# Fitting a minibinder to a YfbR-like nucleotidase

A tyrosine sits on a helix of our target, the YfbR-like 5'-deoxynucleotidase of Pasteurella multocida, offering a ring to pack against and a hydroxyl for hydrogen bonds. A 73-residue, three-helix minibinder is modelled against it and its largely hydrophobic neighbours. All structures and outcomes here are computed, not measured, and may be mistaken.

Target: MAIYLTHSNRVINFQEPEKSDIHMDDIVHHLSMIPRFGGKLDRHYSVLDHSVYVGMIAKTFLKADDETAFAALMHDAQEAFLGDIPSRLKSLLPDYKAIEKSFEKVIQKNSILA

Starting binder: HERNRKAKKYILDVMEFSSKDFHEFLKSIFPVMKKRGISDKSMRHFFSLIYRHHRNNMKHMQEPLEEFDRENQ

Backbone model:
């Protein structure tokens, strides 16, 4: 059983992502605690910080509509539970990529975020 | 590829983002979140968390943007 408890003690199921209790409060908290770039910068720069900038870039400079800007903000939301793995390492881990894709789909459904 | 090059350019420009830009961004995504069924309580909590992170980090983006650019060459 691949069960994981979030910051708010909600259940994440890595084998059956659709059974996970995914909540926005946990996504935001977890992303704020995960360093972007594996922590190699001289100061903390989180996946949450990065996600906000991607959303703002989409809205302000790319003139994206509001749905697209929100999708940009949330594009790495699954990293809240799976971590920020370098793409070259991820390409060597097909099972991880399959799990990641499943979580991306679950999170993109509107009802999961409520 | 093309998306990464565009992201690199626009990330470098983000050094000029203001608190007004951040507030306008939040205003633009609020209706989307409401339409997707996120409760008012959860939306307030979400906005307070990302607003706190914005205040703490927006002025010091040079190094993260340079590293993002380097990784997407």
């Amino acid at each position: 059983m691949a069960i994981y408890l979030t910051h708010s003690n909600r259940v994440i199921n890595f084998q059956e992502p659709e059974k996970s209790d995914i909540h926005m409060d946990d996504i935001v908290h977890h992303l704020s605690m995960i360093p972007r770039f594996g922590g190699k910068l001289d100061r903390h720069y989180s996946v949450l910080d990065h996600s906000v900038y991607v959303g703002m870039i989409a809205k302000t400079f790319l003139k994206a509509d509001d749905e697209t800007a929100f999708a940009a903000l949330m594009h790495d939301a699954q990293e809240a539970f799976l971590g920020d793995i370098p793409s070259r390492l991820k390409s060597l881990l097909p099972d991880y990529k399959a799990i990641e894709k499943s979580f991306e789909k679950v999170i993109q459904k509107n009802s999961i975020l409520a | 590829h093309e998306r990464n090059r565009k992201a690199k350019k626009y990330i470098l420009d983000v050094m000029e983002f203001s608190s007004k830009d951040f507030h306008e961004f939040l205003k633009s995504i609020f209706p989307v979140m409401k339409k997707r069924g996120i409760s008012d309580k959860s939306m307030r909590h979400f906005f307070s968390l990302i607003y706190r992170h914005h205040r703490n980090n927006m002025k010091h983006m040079q190094e993260p943007l340079e590293e993002f650019d380097r990784e997407n060459q």

Each mutant makes one or two swaps in the parent, the best binder so far. Swapped residues always belong to the binder, and the residues they touch belong to the target.

1. I11V shortens a helix 1 residue resting on target Ile57, while P64E replaces a helix 3 proline lying against Leu41 and Tyr45. The mutant comes out level in the prediction. Val11 has no steady partner, but Glu64 forms a salt bridge to target Arg36 and hydrogen bonds to Tyr45 and His50. Gain and loss may cancel, and the parent stays.

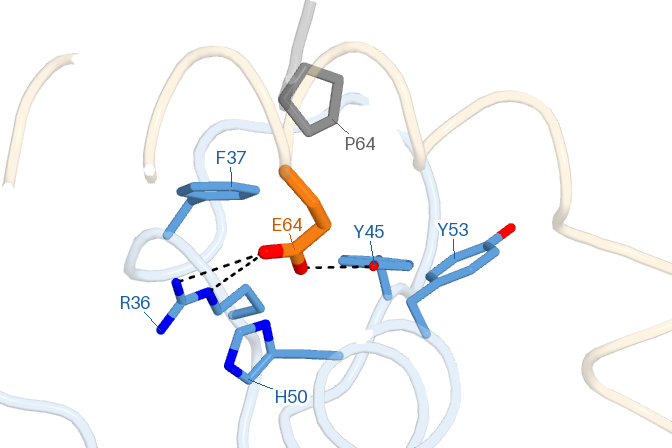
P64E with the old binder overlaid on the new pose, showing the old side chain in gray, the new in orange and target residues including Arg36, Tyr45 and His50 in blue. Here and below, any dashes link polar atoms that lie close in one sampled model; some don't hold up in repeat predictions, and the text doesn't count them.

2. D13Y changes an aspartate touching target Phe61, and F25L removes a helix 2 ring that covers Gly55, Met56, Lys59 and Leu73. The prediction puts the pair about even with the parent. Tyr13 finds no lasting contact, while Leu25 keeps Gly55 and Met56, perhaps enough hydrophobic packing to stand in for the ring.

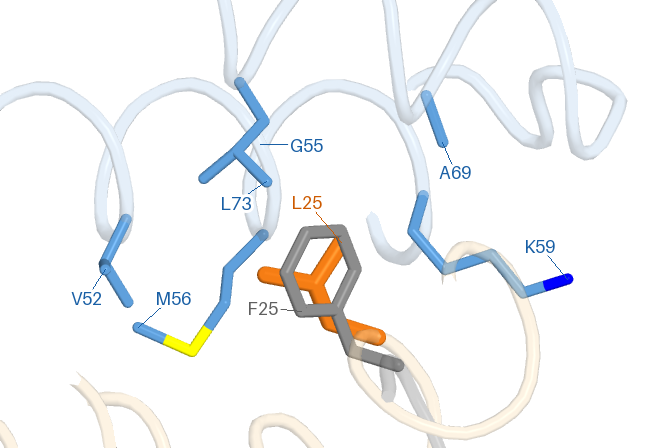
F25L beside target Gly55, Met56, Lys59 and Leu73.

3. In helix 2, I29N makes a neighbour of target Phe70 polar, and K35R exchanges the lysine paired with target Glu67. Neither mutant nor parent comes out ahead. Asn29 still meets Phe70 and Arg35 preserves the salt bridge, which probably explains the tie.

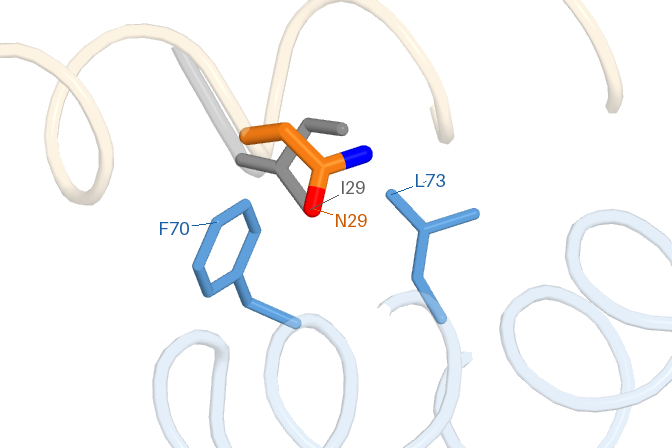
I29N with target Phe70 and Leu73.

4. F17Y adds a hydroxyl to a loop residue nestled among target Tyr53, Met56, Ile57, Thr60 and Phe61, and F25V shrinks the side chain over Gly55 and Met56. This mutant comes out behind in the prediction. It cannot be placed reliably on the target. Burying a hydroxyl could be costly, or valine may lack leucine's reach.

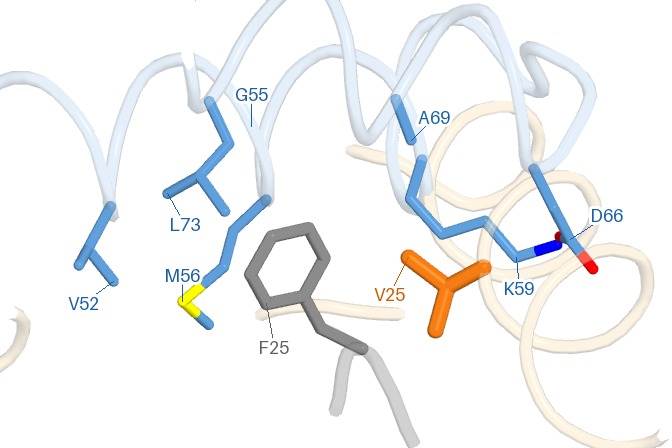
F25V laid onto the parent's pose, near target Gly55, Met56 and Leu73.

5. E63N neutralizes a helix 3 glutamate that touches target Leu41 and hydrogen-bonds to the backbone of Asp42, close to that residue's negative charge. The predicted result is a draw. Asn63 holds no steady contact, so any relief from repulsion may be offset by the lost interactions.

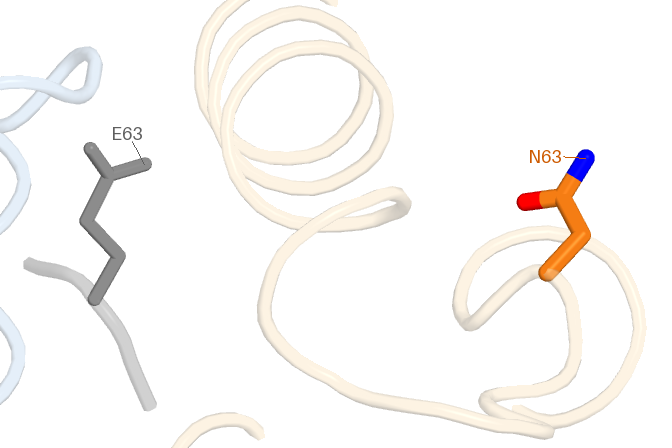
E63N, with no target residue near enough to draw.

6. S28V replaces a helix 2 serine against target Lys59, and S42E replaces a helix 3 serine that only grazes Asp25. Together they come out ahead in the prediction and give a new parent. Val28 contacts both Lys59 and Asp66, Glu42 merely brushes Met24 and Asp25, and binder Arg36 gains hydrogen bonds to the backbone of target Ser111 and Ala114. Better seating of helix 2 is plausible, though neither swap is tested alone.

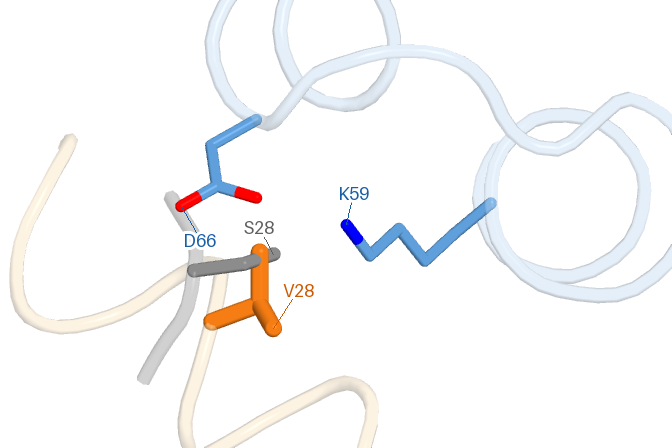
S28V next to target Lys59 and Asp66.

7. D40R reverses a charge in helix 3, at a position with no steady target partner. The mutant comes out level, leaving the parent in place. Arg40 finds no partner either, suggesting that charge here matters little.

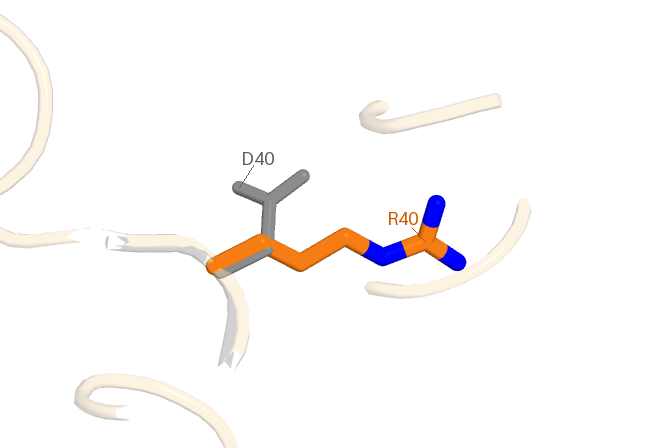
D40R, with no target residue within drawing range.

8. H60L puts leucine in place of a helix 3 histidine leaning on target Arg43. In the prediction, it falls behind the parent. No dependable pose emerges to explain why, though a flat, polar ring may suit arginine's charged group better than a branched hydrocarbon does.

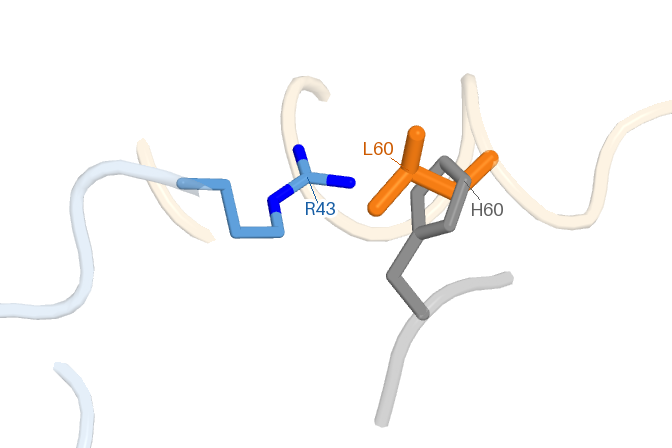
H60L laid onto the parent's pose beside target Arg43.

9. I29W and I38W enlarge two isoleucines, one in helix 2 touching target Ala69, Phe70 and Leu73, the other in a loop touching Met24, Phe70 and Ile112. The mutant comes out far behind in the prediction. Its placement is uncertain, but the space around Phe70 probably cannot hold one or both tryptophans.

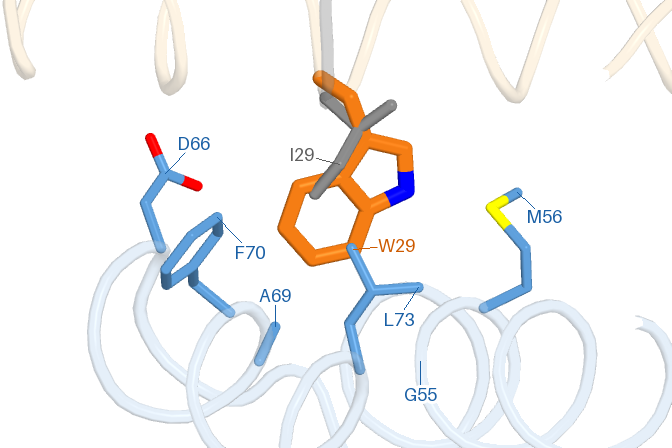
I29W among target Ala69, Phe70 and Leu73.

10. R36N shortens a helix 2 arginine that pairs with target Glu67, lies on Phe70 and Ile112, and hydrogen-bonds to the backbone of Ser111 and Ala114. With it comes H53N, at a helix 3 contact with Asp49. The prediction leaves this pair far behind. There is no trustworthy pose; asparagine lacks arginine's charge and reach, a likely cost, but losing the histidine may also matter.

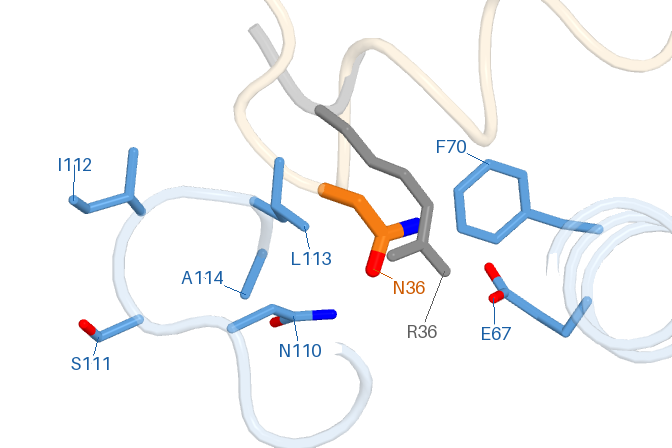
R36N with target Glu67, Phe70 and Asn110 through Ala114.

11. In helix 3, I50F enlarges a side chain set against target Leu48 and Val52, while E67M removes a glutamate that touches Phe37 and forms a salt bridge with Lys40. The mutant comes out behind. Its modelled position is unreliable, and crowding, the lost charge pair or both could be responsible.

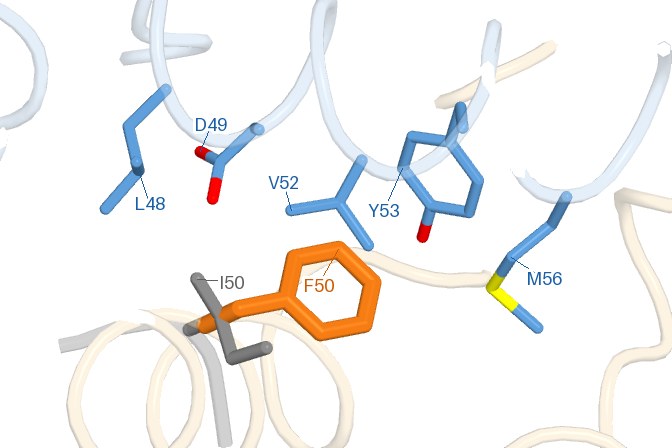
I50F near target Leu48, Val52 and Tyr53.

12. P31R replaces a helix 2 proline with no steady contact, and P64D replaces the one against target Leu41 and Tyr45. This mutant comes out ahead in the prediction, and both swaps are carried forward. Arg31 forms a salt bridge to target Asp66, and Asp64 another to Arg43. Charge pairing and more regular helices may both help, although the earlier mutant containing P64E also traded a proline for a salt bridge and only tied.

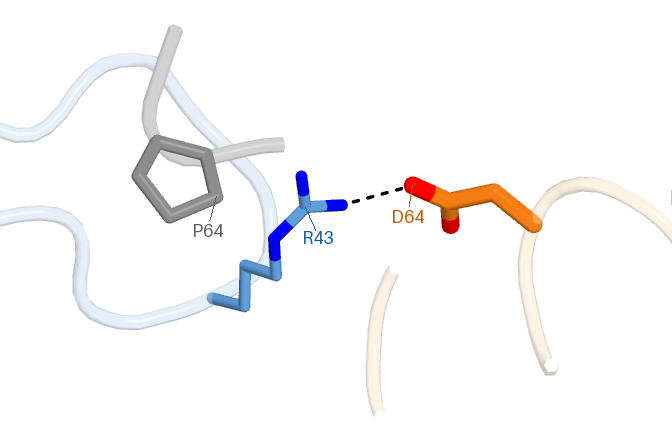
P64D beside target Arg43, with the old binder overlaid on the new pose.

13. Y10F removes the hydroxyl from a helix 1 tyrosine that, in the current parent, hydrogen-bonds to target Tyr45 and also touches His50 and Tyr53. The prediction puts it far ahead, and it becomes the parent. Phe10 keeps His50 and Tyr53, leaves Tyr45, and reaches Val54 and Ile57. With no hydroxyl to satisfy, the ring seems free to settle on a more hydrophobic surface.

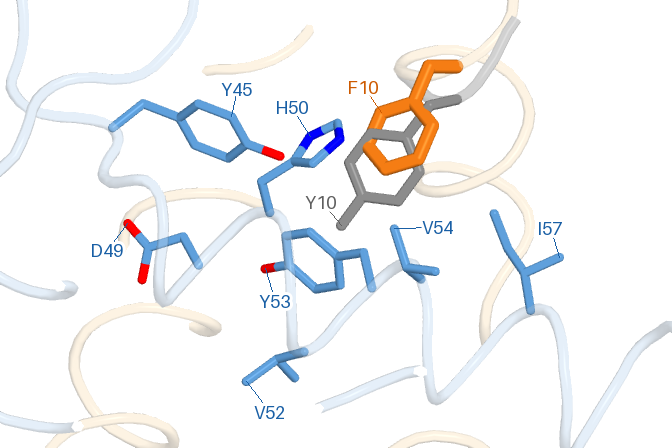
Y10F with target Tyr45, His50, Tyr53, Val54 and Ile57.

14. I50A cuts the isoleucine on target Leu48 and Val52 down to a methyl group. It comes out far behind in the prediction. Ala50 loses Leu48 and scarcely reaches Val52, probably leaving a cavity. Taken with the mutant containing I50F, this suggests a spot sized for a medium hydrophobic side chain.

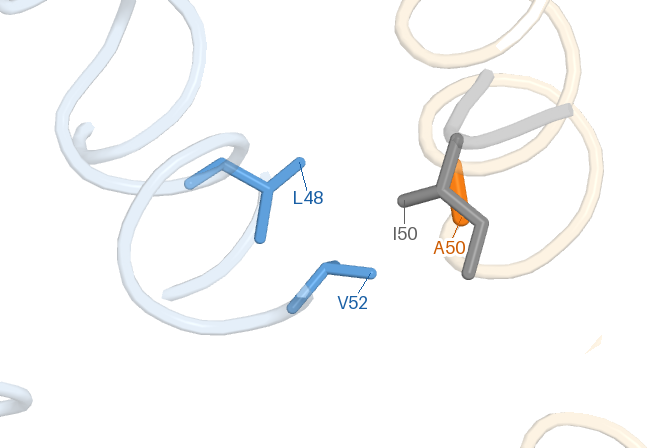
I50A facing target Leu48 and Val52.

15. F25T replaces the ring spanning target Val52, Gly55, Met56 and Lys59. R36L replaces the arginine that pairs with target Glu67 and hydrogen-bonds to the backbone of Ile112, Leu113 and Ala114. The mutant lands far behind in the prediction, with no convincing pose. Threonine offers little hydrophobic surface and leucine cannot make arginine's polar contacts, so either could be the cause.

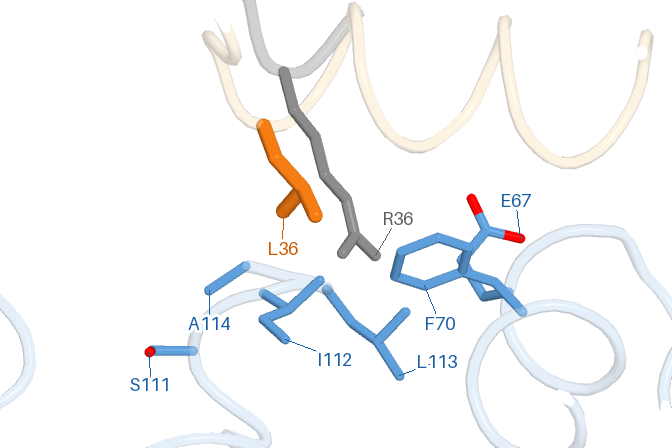
R36L near target Glu67, Phe70 and Ser111 through Ala114.

16. F17K puts a charge where the loop's ring rests on target Met56, Ile57, Thr60 and Phe61. The predicted outcome leaves it far behind the parent. Lys17 makes no stable contact, and binder Phe10 loses target His50 and Tyr53, suggesting that Phe17 also helps position helix 1.

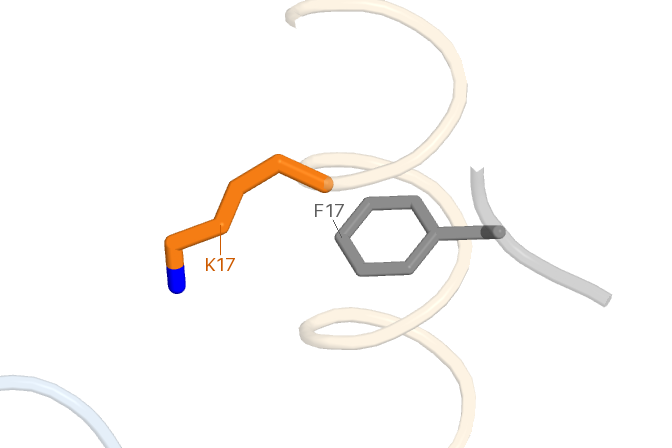
F17K, with no target residue close enough to show.

The best design is mutant 13, which carries Y10F, S28V, P31R, S42E and P64D. It comes out far ahead of the starting binder in the prediction, with a confidently modelled interface.

Final binder: HERNRKAKKFILDVMEFSSKDFHEFLKVIFRVMKKRGISDKEMRHFFSLIYRHHRNNMKHMQEDLEEFDRENQ

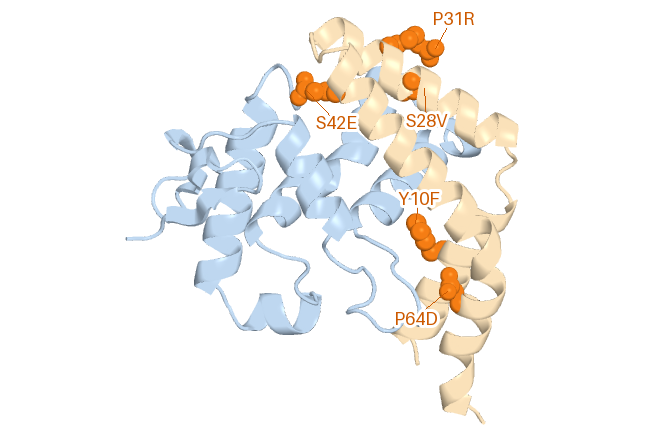
The final complex, with the target pale blue, the binder pale orange and side chains that differ from the start as orange spheres.

The predictions favor hydrophobic cover along the target helix bearing Tyr53: phenylalanine at binder positions 10 and 17, isoleucine at 50, and a sizeable nonpolar residue at 25, where leucine also appears tolerated. Around that core, they favor designs with complementary charges, placing binder Arg31 at target Asp66, binder Asp64 at target Arg43, and binder Arg36 between target Glu67 and the C-terminal backbone, though this evidence comes from paired swaps. Beside target Arg43, they prefer histidine to leucine at binder position 60.

The clearest things to avoid in the binder are a hydroxyl on the ring at 10, lysine at 17 and a tiny side chain at 50. Paired swaps also argue, less firmly, against small residues at 25, losing the arginine at 36, and bulky rings at 29, 38 or 50.